# Minibinder mutations at the surface of endoribonuclease YbeY

The target is endoribonuclease YbeY from a Gammaproteobacteria bacterium.

Target sequence: MTMRLDLQQAVEAEDLPEEHDFQRWCEAALVAAGQETAVELTIRLCDNAEIQQLNRDFRGKDKPTNVLSFPFEALPIDPLQLLDAYAGDTAQLDLPLLGDIVMAPEVIAAEAQAQGKMLHDHFAHMSIHGVLHLLGYDHSKSTDAEAMERLEIDILHGLGIANPYNYIADSG

Starting binder sequence: SIIKILAKYARRYSPGMLYIALSELFKDDPKQSEKLRRFARAYPEGGDESKKEALEILAELLEEDDDDQ

This is the structural model for those sequences.
């Protein structure tokens, strides 16, 4: 086990993936990105009003969206200060938190239907996309979504999920 | 101290989840709600020292309005 998932269901919806599905998808993304130490990740499934509030207040866009990622950011710690903090602060059972992925199942389901995708496949793609964002892949690549999309395709392929971008390489 | 408690729990909650919880807590307090909105605007998706500044705003917000002194 390389990841501890905290799945929070703040909305009732049908045909949601099971917790083990999210676990499998997120672990695959972590492994593909070279993350080997145990981490914690939160996935929160919420209604459109909640994700709209987050999208408005953090991104300036007053409308629902499919997924938002919030990386965990620890305070900057001087290495010498880190040594002292470990010596004196034993109340922490260090569970390095990557961050939160907030998803709106209603938006995701509508997208999957409009795009002709299996609902679970679209959830898998959004979950992997969210994990890669938390890891900073989009920011560290040459400003291009192509590299991130290629990694997503490879991860999904290893999970048995078709290319979500419908890219037709020369073989069709 | 609220700052110490938040630092301890910040390892389990990101700013988005904290924002949701705090917005409910302060929904009837316009002064604290405005500080919370400033926190969200200062906490960019990606960042450097802007995230540090946002955390300082959050700490001030949780001290209520004792900064009148």
């Amino acid at each position: 086990m390389t990841m501890r998932l905290d799945l929070q269901q703040a909305v009732e919806a049908e045909d949601l993936p099971e917790e083990h599905d999210f676990q499998r998808w997120c672990e695959a993304a972590l492994v593909a990105a070279g993350q080997e130490t145990a981490v914690e990740l939160t996935i929160r499934l919420c209604d459109n009003a909640e994700i709209q509030q987050l999208n408005r207040d953090f991104r300036g866009k007053d409308k629902p969206t499919n997924v938002l990622s919030f990386p965990f950011e620890a305070l900057p710690i001087d290495p010498l200060q880190l040594l002292d903090a470990y010596a004196g602060d034993t109340a922490q059972l260090d569970l390095p938190l990557l961050g939160d992925i907030v998803m709106a199942p209603e938006v995701i389901a509508a997208e999957a239907q409009a795009q002709g995708k299996m609902l679970h496949d679209h959830f898998a793609h959004m979950s992997i996309h969210g994990v890669l964002h938390l890891l900073g892949y989009d920011h560290s690549k040459s400003t291009d979504a192509e590299a991130m999309e290629r990694l997503e395709i490879d991860i999904l392929h290893g999970l048995g999920i078709a290319n979500p971008y419908n890219y037709i390489a020369d073989s069709g | 101290s609220i700052i110490k408690i938040l630092a301890k729990y910040a390892r389990r909650y990101s700013p988005g989840m904290l924002y949701i919880a705090l917005s409910e807590l302060f929904k009837d307090d316009p002064k604290q709600s405005e500080k919370l909105r400033r926190f969200a605007r200062a906490y960019p998706e990606g960042g450097d020292e802007s995230k540090k500044e946002a955390l300082e705003i959050l700490a001030e917000l949780l001290e209520e309005d004792d900064d009148d002194q």

All structures and binding effects described here are computed predictions, not measurements.

## Contacts around target Asp100 and Phe58

The predicted affinity conferred by the binder mutations Arg11Glu+Met17Glu+Ser23Thr+Glu45Lys trails that of the starting design, the incumbent. The mutant has no reliable pose. Originally, Arg11 forms a salt bridge with target Asp94 and Met17 packs against target Arg44 and Asp100, so the new glutamates may be repelled by those aspartates. Ser23 and Glu45 only graze the target.

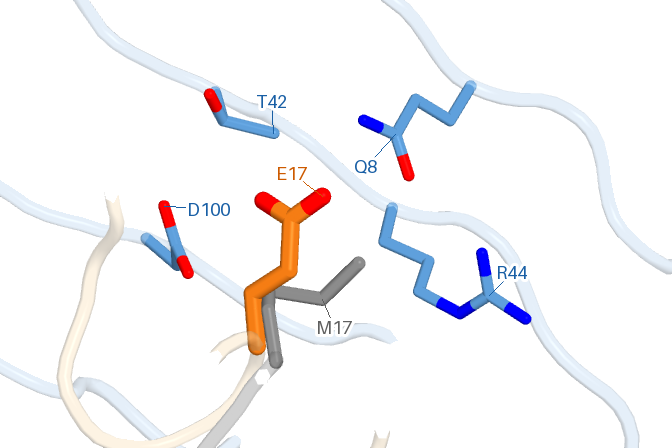
Met17Glu, overlaid on the earlier pose, near target Arg44 and Asp100, with the old side chain gray, the new one orange and target residues blue. Dashes in these pictures mark polar contacts in a single prediction; the description keeps to bonds found in a majority of the models.

By the model's reckoning, Ser14Val+Ala40Phe+Lys51His is a weaker binder than the incumbent, and its placement is uncertain. Loop residue Ser14 rests on target Phe70 and hydrogen-bonds to target Asp100 through both side chain and backbone; valine lacks the hydroxyl. Phenylalanine may crowd target Asp57 and Phe58, where Ala40 sits, and histidine is a poor substitute in Lys51's salt bridge to target Glu73.

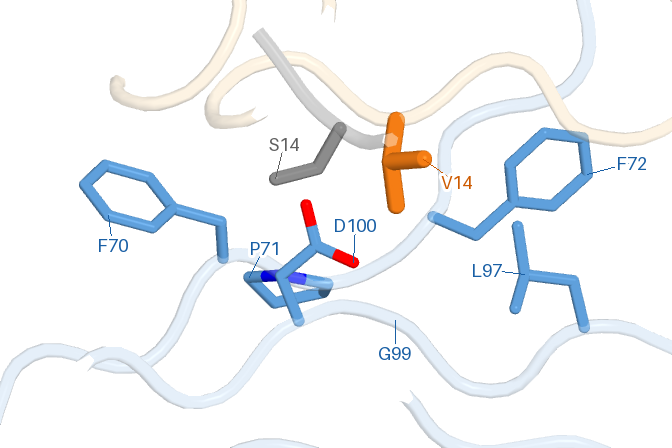
Ser14Val beside target Phe70 and Asp100.

In our computational screen, Ile20Arg+Tyr43Ile+Lys51Tyr is predicted to weaken binding, again without a dependable pose. Ile20, in helix 2, packs on target Glu50 and Leu54, and a long, charged arginine may suit the leucine poorly. The other mutations remove the ring lying against target Phe58 and the charge paired with target Glu73.

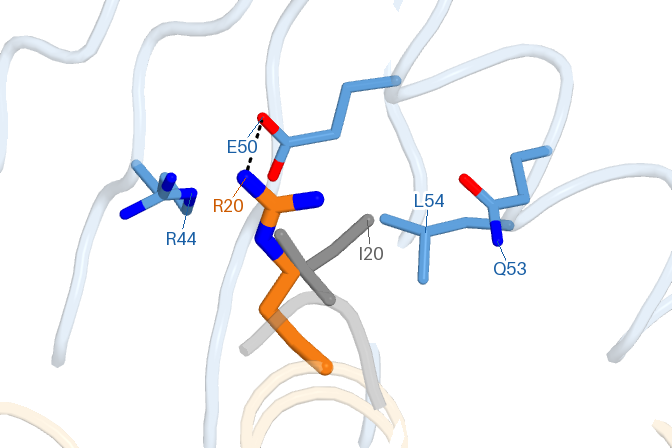
Ile20Arg near target Arg44, Glu50 and Leu54.

The computed affinity of Ala10Thr+Phe39Pro+Glu45Leu falls below the incumbent's, and no clear pose emerges. The original residues only brush target Phe72, Phe58 and Arg59, respectively, so lost contacts explain little. Proline may instead disrupt the binder's helix 3.

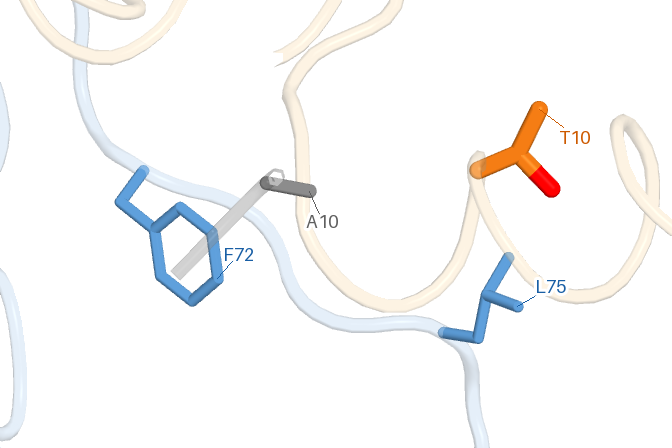
Ala10Thr, overlaid on the earlier pose, near target Phe72 and Leu75.

The model rates Ser14Asn+Tyr43Ala+Glu45Lys a weaker binder than the incumbent and cannot place it reliably. Asparagine can donate hydrogen bonds but may be too large for serine's place beside target Asp100. Alanine removes the ring with which Tyr43 packs against target Phe58 and Glu73.

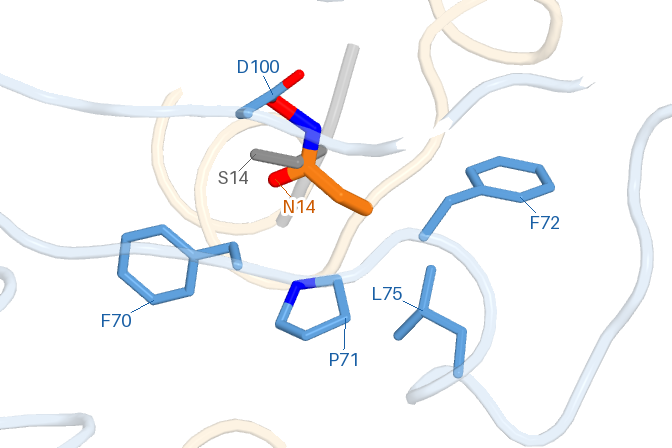
Ser14Asn beside target Phe70 and Asp100.

Our screen predicts that Lys4Arg+Tyr43Trp greatly strengthens binding, and this mutant becomes the incumbent. Position 4 makes no lasting target contact before or after. Trp43 keeps tyrosine's partners, target Phe58 and Glu73, and its broader ring plausibly covers them better, although neither mutation is tested alone.

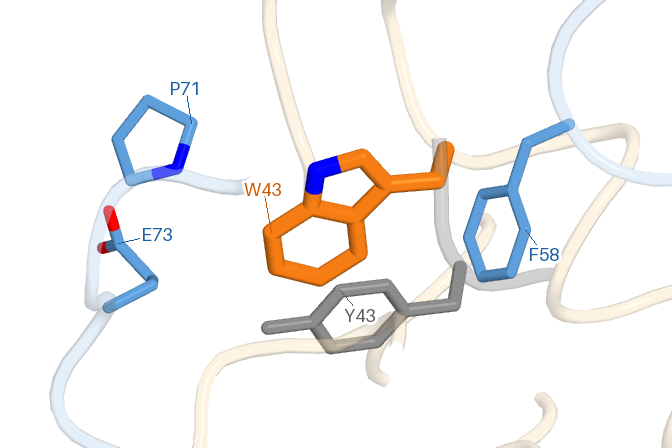
Tyr43Trp with target Phe58, Pro71 and Glu73.

The modelled affinity conferred by Ile3Leu+Leu6Met+Met17Thr+Trp43Phe falls far short of the incumbent's, with no settled pose. Ile3 and Leu6 have no steady target contacts to lose. Phenylalanine shrinks the ring against target Phe58, while short, β-branched threonine may fail to replace Met17's packing on target Arg44 and Asp100.

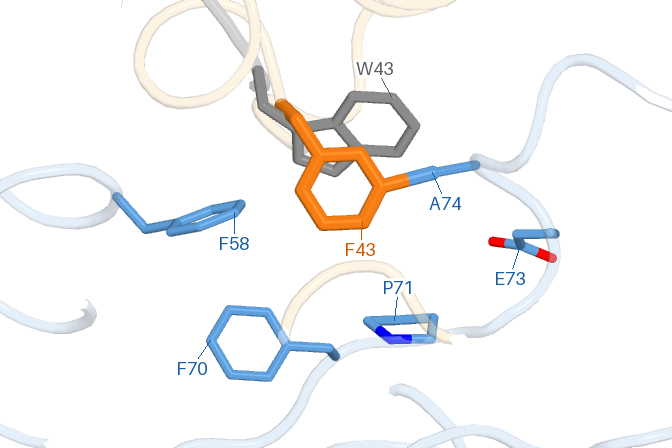
Trp43Phe near target Phe58, Pro71 and Glu73.

## The target's Leu75 loop and acidic strands

By the model's reckoning, Leu55Gln+Leu58Arg binds far more weakly than the incumbent, and its pose is unresolved. These helix 4 leucines pack on target Pro76 and Leu75, respectively. Polar replacements are probably costly to bury against this nonpolar loop.

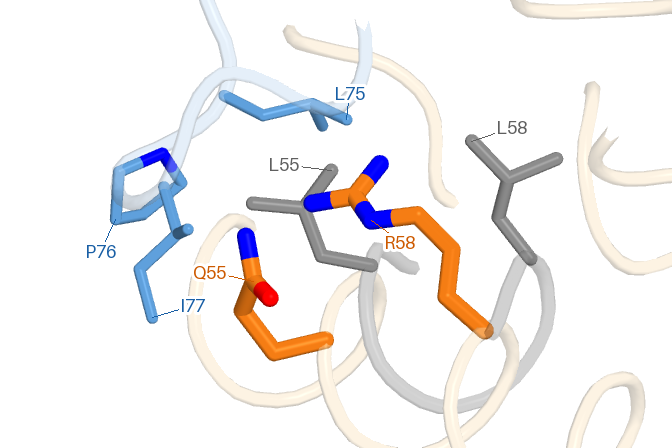
Leu55Gln and Leu58Arg beside target Leu75, Pro76 and Ile77.

In the screen, Arg12Lys+Glu45Asp is predicted to weaken binding. Arg12, in helix 1, forms salt bridges with target Asp6 and Glu40 and packs on target Leu93. Lysine keeps only the Asp6 bridge, suggesting that arginine's broad guanidinium group matters beyond its charge. The shorter Asp45 loses contact with target Arg59, and binder Leu6 replaces binder Leu58 against target Leu75.

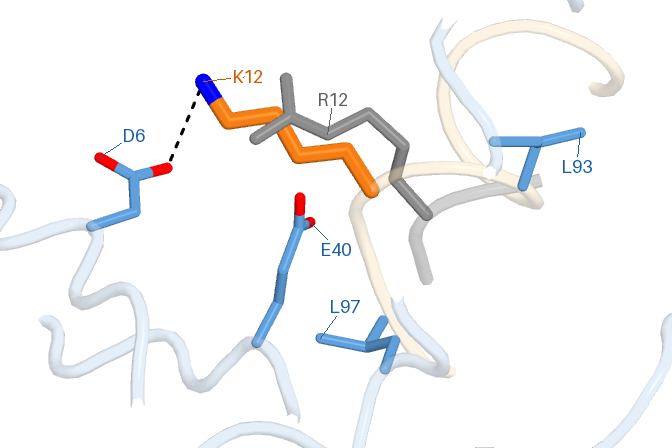
Arg12Lys with target Asp6, Glu40 and Leu93.

The predicted affinity of Ser14Thr+Ala40Asp lies far below the incumbent's, and the complex is poorly defined. Threonine preserves the hydroxyl, but its extra methyl may not fit between target Phe70 and Asp100. Asp40 would put a negative charge where alanine packs against target Asp57.

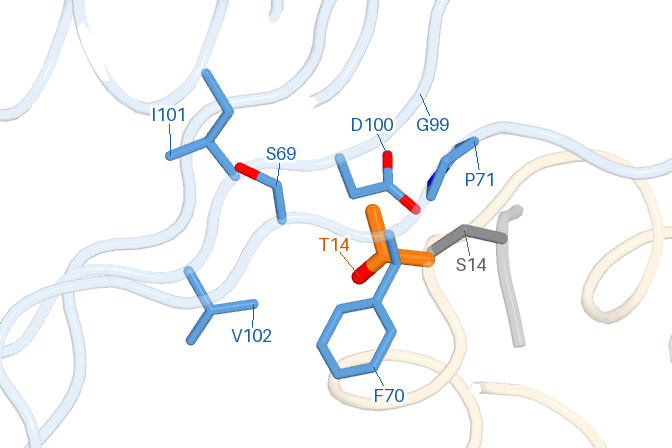
Ser14Thr, overlaid on the earlier pose, near target Phe70 and Asp100.

The model judges Arg12Ile+Ser14Phe a much weaker binder than the incumbent and finds no trustworthy pose. Neither new side chain can maintain the original polar bonds, from position 12 to target Asp6 and Glu40 or from position 14 to target Asp100. Phenylalanine is probably also too bulky.

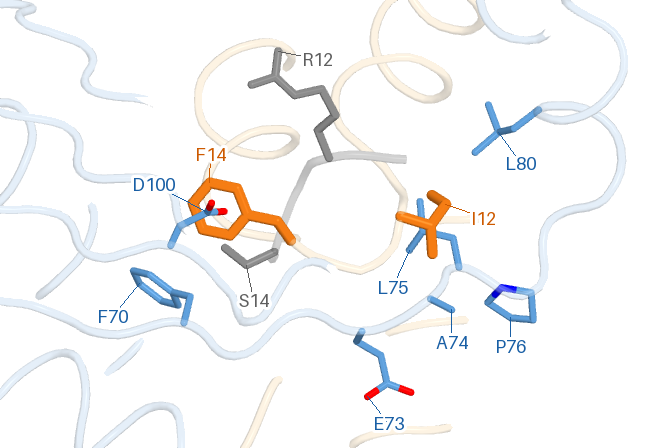
Arg12Ile and Ser14Phe, overlaid on the earlier pose, with target Phe70, Leu75 and Asp100.

## The helical faces and the rim

Our screen predicts that Arg11Ala+Ile20Val+Leu55Ala strengthens binding, and all three mutations are carried forward. Ala11 gives up arginine's packing on target Tyr86 and skims target Phe72, Leu93 and Leu97. Val20 leaves target Arg44 but keeps Glu50 and Leu54, and Ala55 still meets target Pro76. Smaller side chains may let the binder reseat: its Tyr13 gains a hydrogen bond to target Asp6 and its Trp43 reaches target Leu75, while its Tyr19 and Ser23 lose hydrogen bonds to target Gln53.

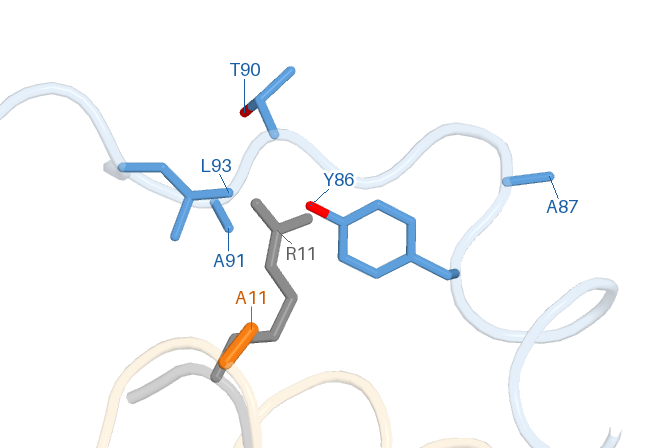
Arg11Ala near target Tyr86 and Leu93.

The computed affinity conferred by Ile3Arg+Lys8Tyr+Pro15Ala+Lys52Gln exceeds that of the incumbent, which this mutant replaces. Arg3 trades packing on target Leu82 for a hydrogen bond to the backbone of target Gln81, possibly a useful anchor. Ala15, in helix 2, keeps proline's contact with target Phe58 but not Leu75. Neither Tyr8 nor Gln52 steadily touches the target.

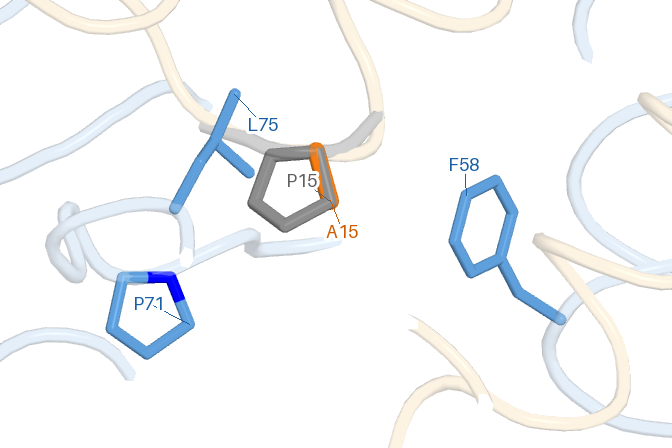
Pro15Ala with target Phe58, Pro71 and Leu75.

By the model's reckoning, Arg12Ile+Arg37Lys+Lys51Gln binds far more weakly than the incumbent. Ile12 packs on target Leu93 but forfeits the salt bridges to target Asp6 and Glu40. Gln51 reduces the bridge with target Glu73 to a hydrogen bond and leaves target Pro76, while Lys37 only grazes target Asp57, on which arginine packs. Other contacts shift, including a new bridge from binder Glu45 to target Arg59, but the lost charge pairs probably dominate.

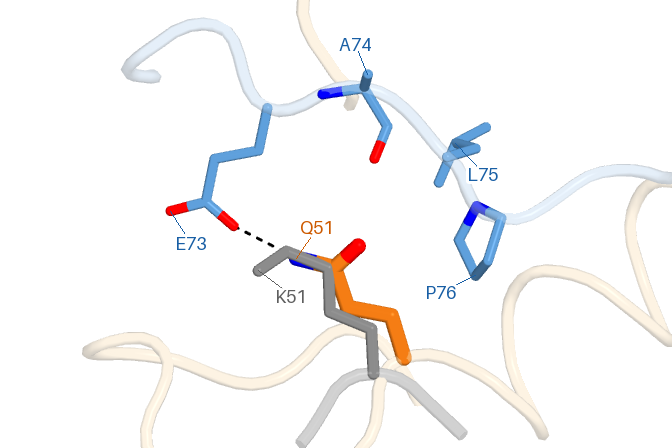
Lys51Gln beside target Glu73 and Pro76.

In the screen, Leu6Val+Leu25Tyr is predicted to strengthen binding, making it the incumbent. Position 6 moves from target Ile77 to Leu82, exchanging one nonpolar partner for another. Position 25 has no steady contact in either form, and binder Glu45 stops packing on target Arg59. These contacts do not readily explain the gain.

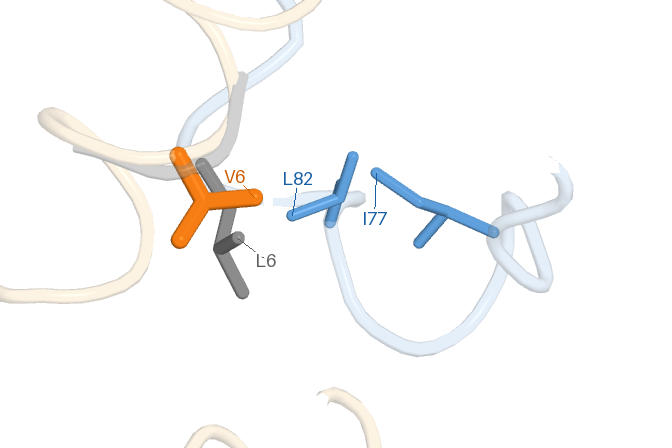
Leu6Val near target Ile77 and Leu82.

The modelled affinity conferred by Met17Leu+Ala59Leu+Leu62Ile surpasses the incumbent's, and the mutations are kept. Leu17 retains methionine's packing on target Arg44 and Asp100. Leu59 replaces alanine's backbone hydrogen bond to target Gln81 with packing on target Ile77 and Gln81, while Ile62 withdraws from target Gln81 and Leu82. The new nonpolar contact may outweigh these losses and those of binder Tyr13 with target Gln8 and binder Arg41's packing on target Asp57.

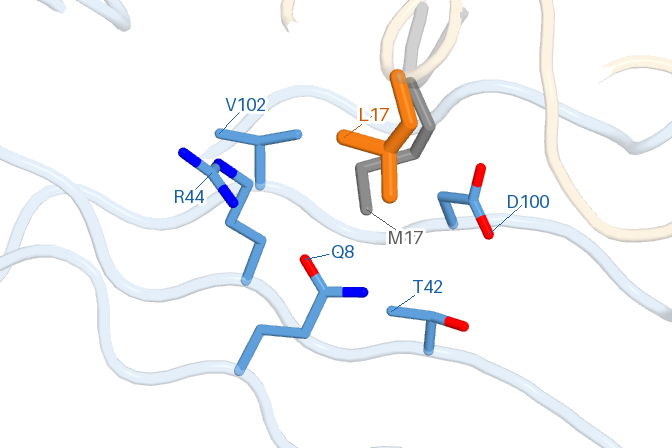
Met17Leu with target Thr42, Arg44 and Asp100.

## The assembled interface

This last mutant is the best design overall, with a confidently modelled interface and far stronger predicted binding than the starting binder.

Final binder sequence: SIRRIVAYYAARYSAGLLYVALSEYFKDDPKQSEKLRRFARAWPEGGDESKQEAAEILLELIEEDDDDQ

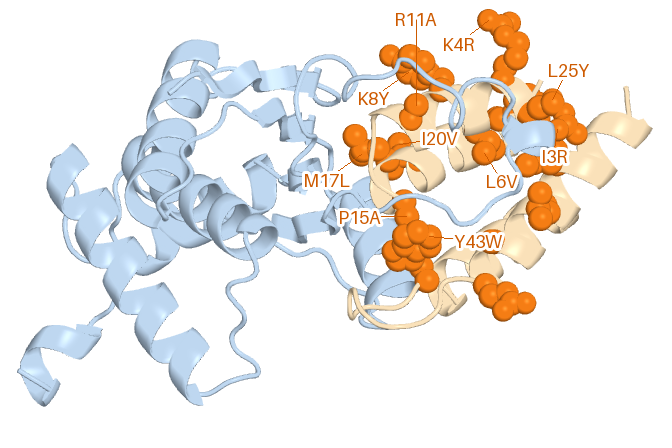
The final complex, with the target pale blue, the binder pale orange and side chains that differ from the start as orange spheres.

Because every mutant combines changes, preferences at single positions are inferences. The predictions favor polar anchors matched to the target's acidic residues: binder Arg12 at target Glu40, Ser14 at target Asp100 and Lys51 at target Glu73. Every mutant that replaces one of these fares worse. Binder Tyr13 and Tyr19, never varied, add packing and hydrogen bonds, the first to target Asp6 and the second to target Gln53 and Asp57.

Around target Phe58, the predictions favor a large ring at binder position 43, preferably tryptophan, with small alanines at 15 and 40. They also favor aliphatic side chains at binder positions 17 and 20, facing target Arg44 and Leu54, and at 6, 55, 58 and 59, along target Leu75, Pro76, Ile77 and Leu82. At 20 and 55, nonpolar character seems to matter more than size.

The predictions argue against anything larger than serine at binder position 14, bulk or negative charge at 40, acidic residues at 11 and 17, proline within helix 3, and polar side chains against the target's Leu75 and Pro76.